Interviewer: The target is a HicB-like antitoxin of toxin-antitoxin system domain-containing protein: MKKAFRYNIIFRPEPEGGFTAIIPSLPGCVTHGRNLLEAKRMATDAIEGYIASLEKHKEPIPNDEENFFASVEVKSIHVHG

The starting antibody Fv, numbered sequentially along each chain, is: VH: QVQLQESGPGLVKPSETLSLTCTVSGFSDPYQAIHWVRQAPGKGLEWLGVIDTDGDKEYNTPFTSRLTISVDTSKNQFSLKLSSVTAADTAVYYCARESGLSFDHWGQGTLVTVSS VL: EIVLTQSPDFQSVTPKEKVTITCRASQSVENKLHWYQQKPDQSPKLLIKHASTLHSGIPSRFSGSGSGTDFTLTINSLEAEDAATYYCQQTLEEPVTFGQGTKLEIK

Predicted starting complex, target first:
């Protein structure tokens, strides 16, 4: 069976507007969009370029296919900066 | 293979609403960003807007009051409605798929004529 | 909005010659500049993406160069089938914009 390649993206709203897109499994793969749709499109492009570079240099290609995100709430979120 | 096809009525009366559908097939990736572009006869290309399969969208500024773009992912259909049309809206209308920020696949285009 | 200005608007060319088309952006678009070919009564066809990357299936006689504000499409050894209108496009920021087009005809 052909293996699917999937990458998780963290979108961080910026105070000045727009979003920073961070792909944790691809170190240094970070981009920006002036709205969420642009940020998604820029992230997709950046991922494809990153993977192409890994292939060209015969480096291991990360895959988030089996990874997932979860959230938990903790009491001490305001303890210090 | 990857295909996009526009459909809708070719003739629309002034002041009415132009409605088009773009049917997308042959893509293995469930995430898609689809752009709408038009071209008046003998003129250049004018970007209208973009929508993705999550339903997020952006419009070119002159069209924000008249343009509605939508998606029905169960049918792989992207729709465009442009209200209050005039003769200036006569054009060939294209849908196009974005990959790597460029538009690597285009529909064949559909001519919409606005005339009494 | 970023304005793209192509030069020339029109060019009549002889087969086998080298053709150069330029695109100048009103502000930097980095490498987010793409080139399309459009033949009469057809939809645009992607030729070059990100200034210089040849799209799959496009003949190697087509090439692109430049970055920032000044970009060039080159057709080395023009063929009769290359008669078309050529457009540059920037996708660095919305709204997406296109150049006004360059029409090539065969002498």
């Amino acid at each position: 069976m052909k293996k699917a390649f999937r990458y998780n993206i963290i979108f961080r709203p910026e105070p000045e507007g727009g979003f920073t897109a961070i792909i944790p499994s691809l170190p240094g793969c970070v981009t920006h969009g002036r709205n969420l749709l642009e940020a998604k499109r820029m992230a997709t492009d950046a991922i494809e370029g990153y993977i192409a570079s890994l292939e060209k240099h015969k480096e291991p290609i990360p895959n988030d296919e089996e990874n997932f995100f979860a959230s938990v709430e903790v009491k001490s979120i305001h303890v210090h900066g | 293979q990857v295909q996009l096809q526009e459909s809708g009525p070719g003739l629309v009366k002034p002041s009415e609403t132009l409605s088009l559908t773009c049917t997308v097939s042959g893509f293995s990736d469930p995430y898609q960003a689809i752009h709408w572009v038009r071209q008046a006869p003998g003129k250049g290309l004018e970007w209208l807007g973009v929508i993705d399969t999550d339903g997020d969208k952006e419009y070119n500024t002159p069209f924000t009051s008249r343009l509605t773009i939508s998606v029905d992912t169960s049918k792989n259909q992207f729709s465009l409605k442009l209200s209050s049309v005039t003769a200036a809206d006569t054009a060939v209308y294209y849908c196009a798929r974005e990959s790597g920020l460029s538009f690597d696949h285009w529909g064949q285009g559909t001519l919409v004529t606005v005339s009494s | 909005e970023i304005v793209l200005t192509q030069s020339p608007d029109f060019q009549s060319v002889t087969p086998k010659e080298k053709v150069t088309i330029t695109c100048r952006a009103s502000q930097s678009v980095e490498n987010k500049l793409h080139w399309y070919q459009q033949k009469p009564d057809q939809s645009p066809k992607l030729l070059i993406k990100h200034a210089s990357t040849l799209h799959s299936g496009i003949p190697s006689r087509f090439s692109g160069s430049g970055s920032g504000t000044d970009f060039t499409l080159t057709i080395n050894s023009l063929e009769a089938e290359d008669a078309a209108t050529y457009y540059c496009q920037q996708t660095l920021e919305e709204p997406v914009t296109f150049g006004q087009g360059t029409k090539l005809e065969i002498k």

Designer: Every structure and effect on binding here comes from computation, not experiment.

Interviewer: The first step combines heavy Glu98→Ala and light Glu93→Gln. Would this variant outcompete the starting design for the target?

Designer: Yes, it is predicted to, and it becomes the baseline. Heavy Ala98 gives up the glutamate's packing and salt bridge with target Arg41. Light Gln93 still rests against target Arg34 and adds a hydrogen bond to it. Elsewhere, heavy Ser99 gains a hydrogen bond to target Glu48, and light His50 settles against target Asp45. Neither change can take the credit alone.

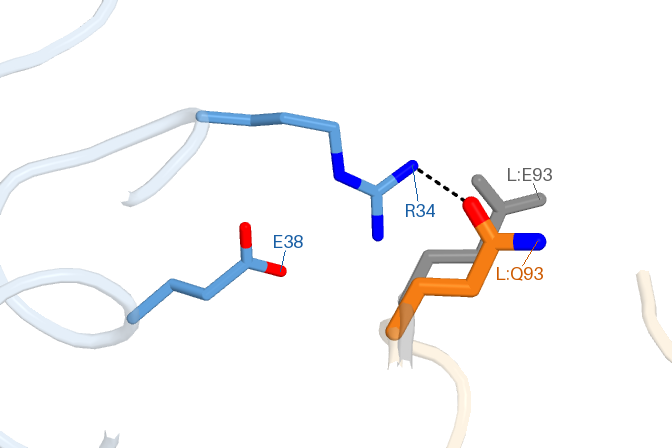
Light Glu93→Gln, with the old side chain gray, the new one orange, and target Arg34 and Glu38 blue. These views use one predicted model apiece and draw its polar contacts as dashes; only those that persist from model to model count as bonds in the text.

Interviewer: If heavy Lys57→Thr and light Gln93→Ser are added, does the binder lose grip?

Designer: No, its predicted grip stays about the same, so the baseline stands. Light Ser93 keeps the hydrogen bond to target Arg34 without the glutamine's packing, and heavy Val50 loses contact with target Leu37. Heavy position 57 only grazes that leucine either way.

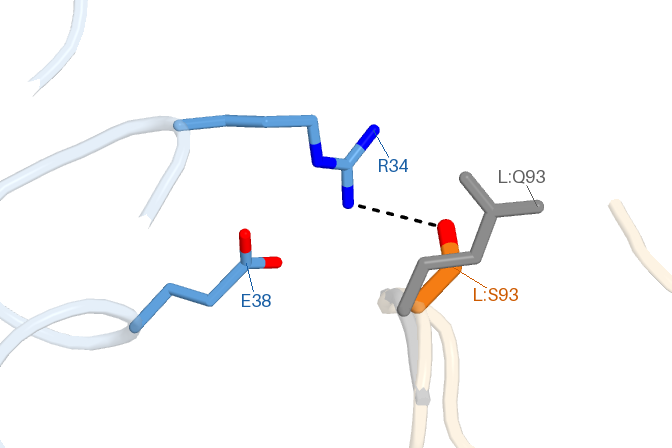
Light Gln93→Ser beside target Arg34 and Glu38.

Interviewer: Might heavy Tyr31→Gln with heavy Gly100→Ala be expected to bind more poorly?

Designer: Yes, far poorer binding is expected, and the pair is dropped. In the baseline, heavy Tyr31 lies against target Lys40, while heavy Gly100 skims the target helix from Arg41 to Glu48. The variant has no reliable bound structure, so contacts cannot show which change is responsible.

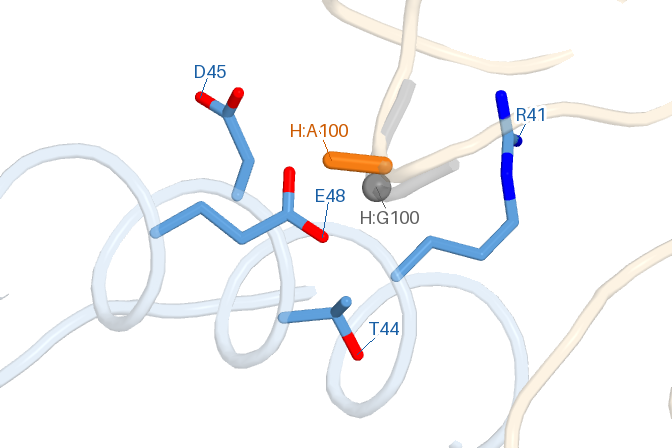
Heavy Gly100→Ala with target Arg41, Thr44, Asp45 and Glu48.

Interviewer: Is light Glu94→Leu tolerated without loss of affinity?

Designer: Yes, and predicted affinity even improves greatly, making this the baseline. The glutamate forms a salt bridge with target Arg41 but sits near the like charge of target Glu38. Leucine instead packs against that arginine, and light Thr91 gains a backbone hydrogen bond with it. Removing the repulsion and adding nonpolar contact probably outweigh the losses, which include light Gln93's hold on target Arg34.

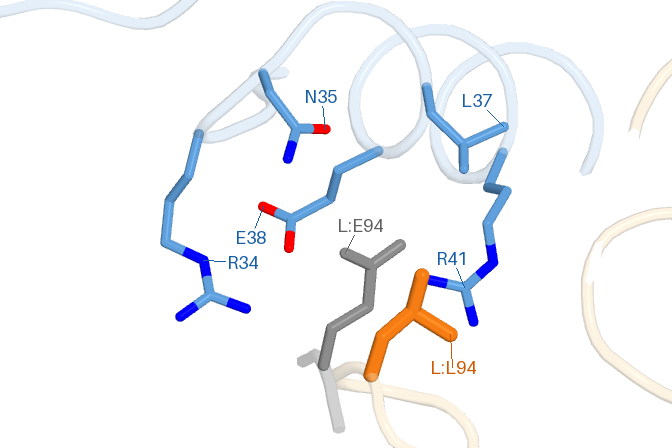
Light Glu94→Leu among target Arg34, Asn35, Leu37, Glu38 and Arg41.

Interviewer: How does binding shift, if at all, with heavy Ala33→Ile and heavy Gly100→Ala?

Designer: It shifts upward in the prediction, and both changes join the baseline. Heavy Ile33 reaches target Arg41, where alanine makes no lasting contact. Heavy Ala100 trades a backbone hydrogen bond with target Glu48 for packing against target Asp45 and Glu48. Light Lys32 and Lys49 gain salt bridges to those respective acids, though heavy Ser99 and Leu101 lose hydrogen bonds. Since alanine is acceptable here, the earlier loss may trace to replacing heavy Tyr31, but the backgrounds differ.

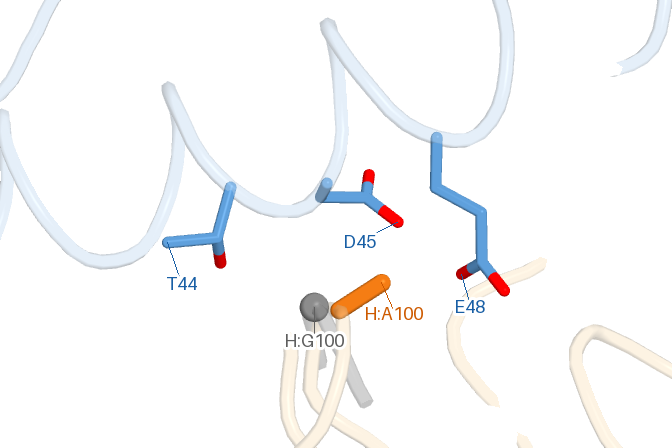
Heavy Gly100→Ala beside target Thr44, Asp45 and Glu48.

Interviewer: Is a variant with heavy Tyr31→Glu and light Thr91→Asp worth synthesizing for tighter binding?

Designer: No, it is predicted to bind far worse, so the baseline holds. Light Asp91 keeps the backbone hydrogen bond with target Arg41 and adds a salt bridge. But heavy Glu31 loses the tyrosine's contact with target Lys40, and light Lys49 parts from target Glu48. A new charge pair is no guarantee of a gain, perhaps because charged groups are costly to take out of water.

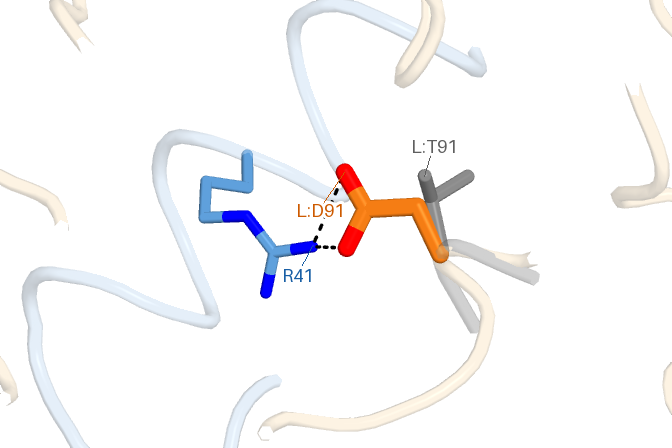
Light Thr91→Asp beside target Arg41.

Interviewer: Would heavy Asp56→Glu with heavy Leu101→Tyr outcompete the baseline?

Designer: No, it is predicted to lose by a wide margin. Heavy Asp56 touches target Leu37 and pairs with target Lys40, while heavy Leu101 nestles against target Arg41, Met42 and Asp45. Both replacements are larger and may fit badly, but the variant's placement is too uncertain to tell.

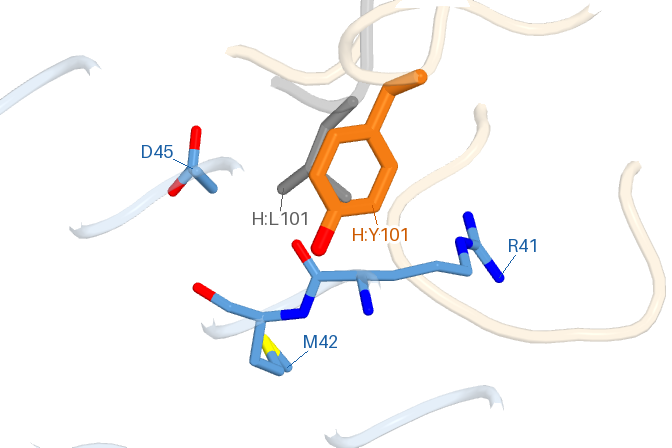
Heavy Leu101→Tyr with target Arg41, Met42 and Asp45.

Interviewer: If heavy Ala100→Tyr and light Leu94→His are made, does the grip loosen?

Designer: Yes, the computed grip loosens sharply. Heavy Tyr100 contacts target Thr44 and Glu48 rather than Asp45 and Glu48. Light His94 adds hydrogen bonds with target Arg34 and Arg41, but lacks the contact that leucine makes with target Glu38 in this baseline. Heavy Tyr31 and Ile33 also lose their packing, suggesting that the new rings disturb the wider fit.

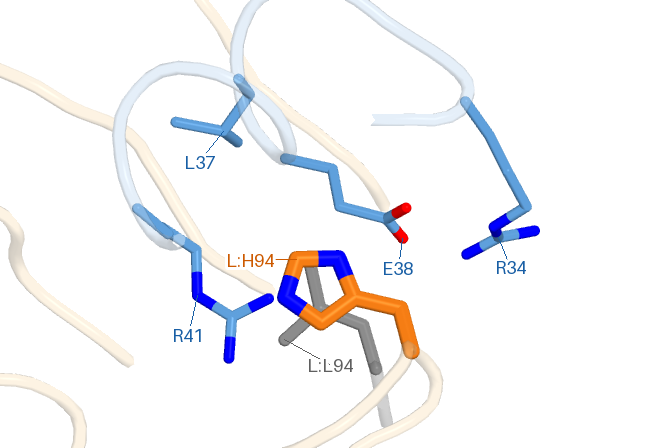
Light Leu94→His among target Arg34, Leu37, Glu38 and Arg41.

Interviewer: Might heavy Asp52→Pro with heavy Leu101→Ile bind more poorly?

Designer: Yes, much poorer binding is expected. Heavy Asp52 lies against target Leu37 and forms a salt bridge with target Lys40, which proline cannot do. Isoleucine branches closer to the backbone than leucine and may sit less well by target Met42. With no dependable model of this complex, either could be the cause.

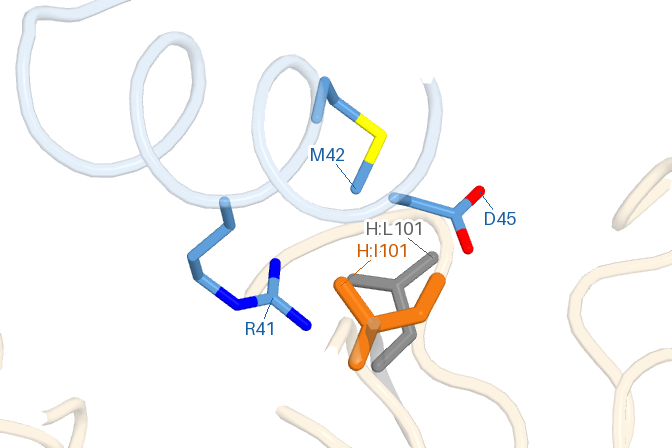
Heavy Leu101→Ile with target Arg41, Met42 and Asp45.

Interviewer: Are heavy Asp56→Gln and light Leu92→Trp tolerated without loss of affinity?

Designer: No, a great deal of predicted affinity is lost. Glutamine removes a charge that pairs with target Lys40, and tryptophan adds bulk where light Leu92 only brushes target Glu38, Arg41 and Met42. Both could matter, but the new contacts cannot be modelled reliably.

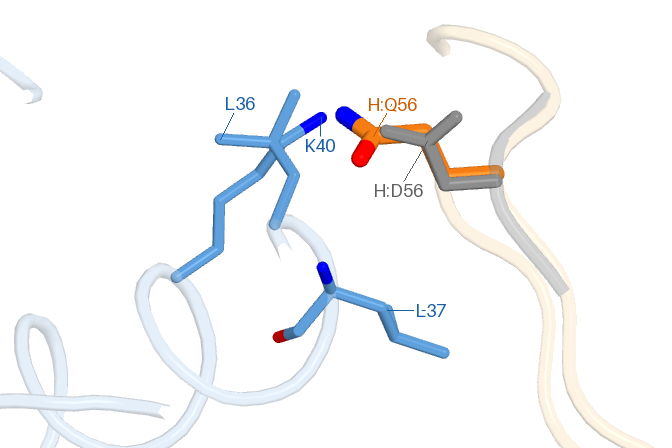
Heavy Asp56→Gln, with the variant laid onto the baseline's pose, near target Leu36, Leu37 and Lys40.

Interviewer: Can you tell me how binding shifts with heavy Leu101→Arg alone?

Designer: It shifts steeply downward in the prediction, and no convincing bound arrangement emerges. Arginine could in principle pair with target Asp45, but it also brings a long, positive side chain beside target Arg41 and Met42. Together with the tyrosine and isoleucine variants, this suggests that the site prefers leucine's shape as well as its nonpolar character, though only this step isolates the position.

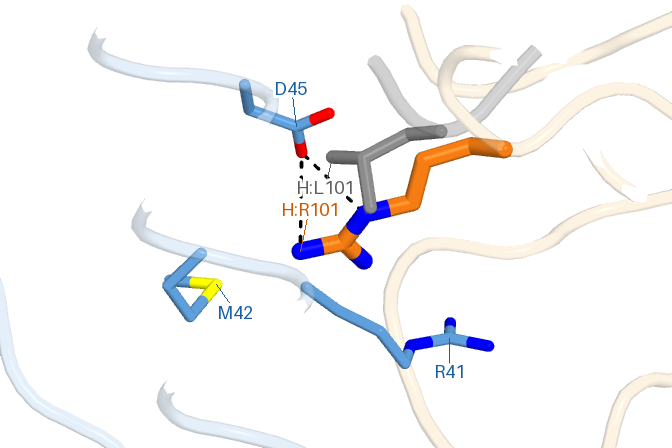
Heavy Leu101→Arg with target Arg41, Met42 and Asp45.

Interviewer: For tighter binding, is heavy Ile34→Val with heavy Ala100→Pro worth making?

Designer: No, it is expected to bind worse. Neither residue at heavy position 34 keeps contact with the target. Heavy Pro100 lies against target Thr44 and Asp45, giving up alanine's contact with Glu48. Heavy Ile33 also slips off target Arg41, and light Lys49 loses its salt bridge, possibly because proline reshapes its loop.

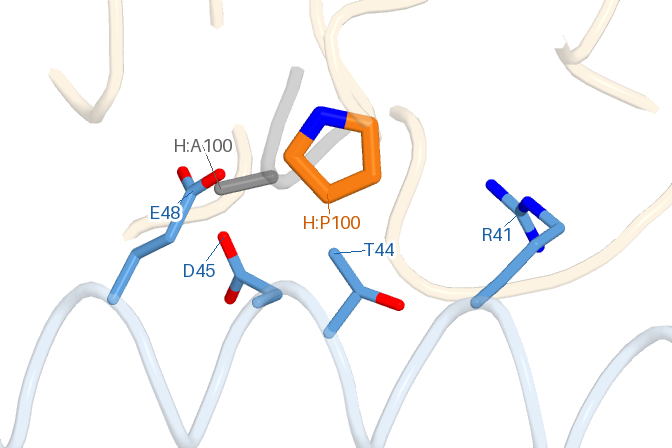
Heavy Ala100→Pro beside target Arg41, Thr44, Asp45 and Glu48.

Interviewer: Would heavy Pro30→Leu with heavy Ser99→Val outcompete the baseline?

Designer: No, the prediction has it losing. Heavy position 30 gives up a faint contact with target Arg6, and heavy position 99 stays at the fringe of target Glu48. Those contacts explain little. Farther off, heavy Ala100 gains a backbone hydrogen bond with target Thr44, but heavy Glu58 loses its salt bridge to target Arg34, and light Leu94 leaves target Glu38.

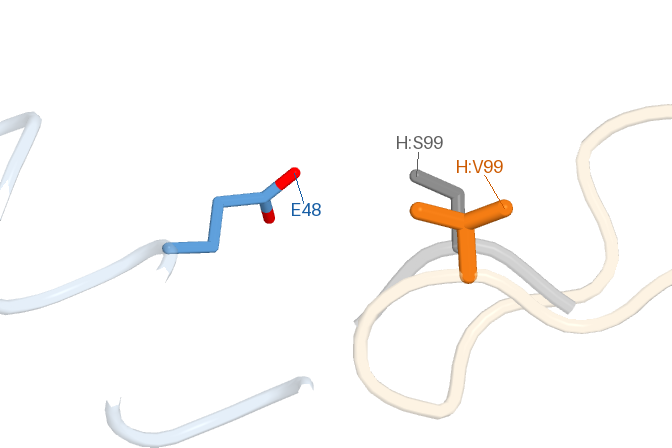
Heavy Ser99→Val near target Glu48.

Interviewer: With heavy Tyr31→Asp and light Leu92→Ile, would the binder lose grip?

Designer: Yes, its modelled grip loosens. Heavy Asp31 makes no stable contact, despite carrying a charge opposite to that of target Lys40, the tyrosine's partner. Heavy Asp56 also lets go of target Leu37 and Lys40. Light position 92 remains peripheral, now grazing only target Met42.

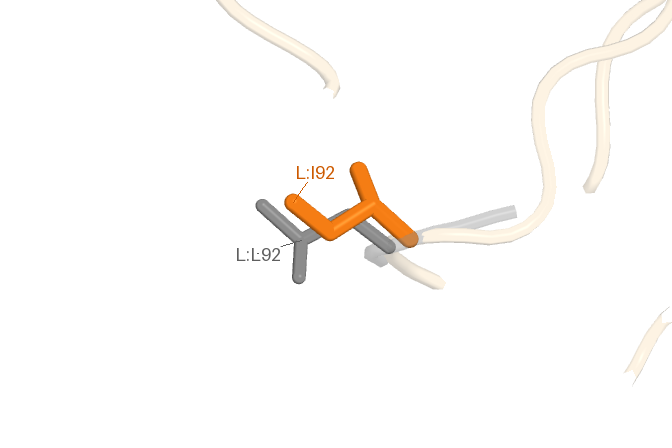
Light Leu92→Ile, with no target residue close enough to be drawn.

Interviewer: Might heavy Asp56→Met on its own bind more poorly?

Designer: Yes, poorer binding is expected. Methionine keeps the contact with target Leu37 and reaches target Leu36, but forfeits the salt bridge to target Lys40. The charge seems to be worth more than extra nonpolar contact. The earlier glutamate variant hints that length matters too, although it carries a second change.

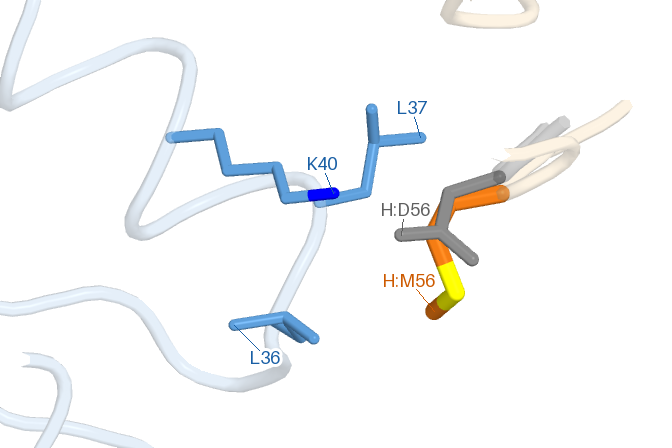
Heavy Asp56→Met beside target Leu36, Leu37 and Lys40.

Interviewer: Are heavy Tyr31→Met and heavy Ala100→Pro tolerated?

Designer: No, predicted affinity falls, and the baseline stays. Heavy Met31 does not reproduce the tyrosine's packing against target Lys40. Proline again exchanges contact with target Glu48 for Thr44, and again heavy Ile33 and light Lys32 lose packing. That recurrence points toward the proline, without isolating it.

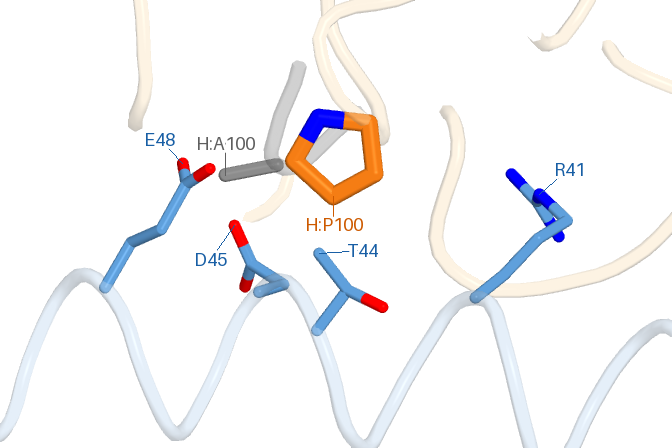
Heavy Ala100→Pro with target Arg41, Thr44, Asp45 and Glu48.

Interviewer: Which design ranks best overall?

Designer: The one carrying heavy Ala33→Ile, Glu98→Ala and Gly100→Ala with light Glu93→Gln and Glu94→Leu. It has a confidently modelled interface and is predicted to bind far better than the start: VH: QVQLQESGPGLVKPSETLSLTCTVSGFSDPYQIIHWVRQAPGKGLEWLGVIDTDGDKEYNTPFTSRLTISVDTSKNQFSLKLSSVTAADTAVYYCARASALSFDHWGQGTLVTVSS VL: EIVLTQSPDFQSVTPKEKVTITCRASQSVENKLHWYQQKPDQSPKLLIKHASTLHSGIPSRFSGSGSGTDFTLTINSLEAEDAATYYCQQTLQLPVTFGQGTKLEIK

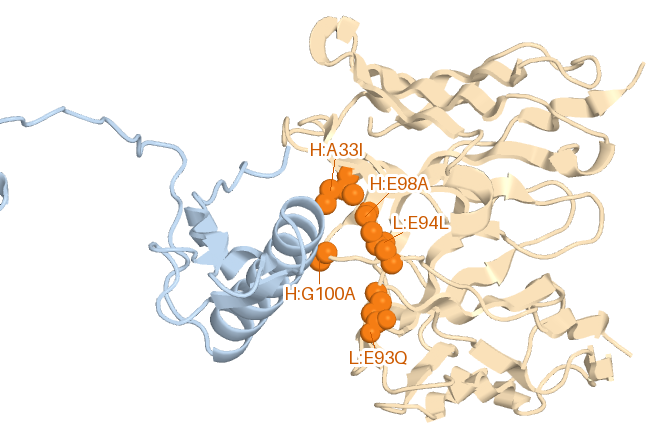
The whole final complex, with the target pale blue, the binder pale orange and side chains that differ from the start as orange spheres.

Interviewer: What does this target want from a binder?

Designer: The predictions favor matched charges around closely fitted packing along the target helix. Target Lys40 takes short acids at heavy positions 52, 54 and 56, plus the aromatic ring of heavy Tyr31. Target Asp45 and Glu48 take the positive light Lys32 and Lys49, with a hydrogen bond from light His50, while heavy Glu58 pairs with target Arg34.

Target Arg41, despite its charge, appears best served by nonpolar neighbors: heavy Ile33, heavy Leu101 and light Leu94, supported by a backbone hydrogen bond from light Thr91. A small alanine suits heavy position 100.

The clearest things to avoid, judged by single changes, are an acid at light 94 near target Glu38, arginine at heavy 101, and trading the charge of heavy Asp56 for methionine. Paired changes argue less directly against replacing heavy Tyr31, altering the shape of heavy Leu101, or putting proline or a bulky ring at heavy 100.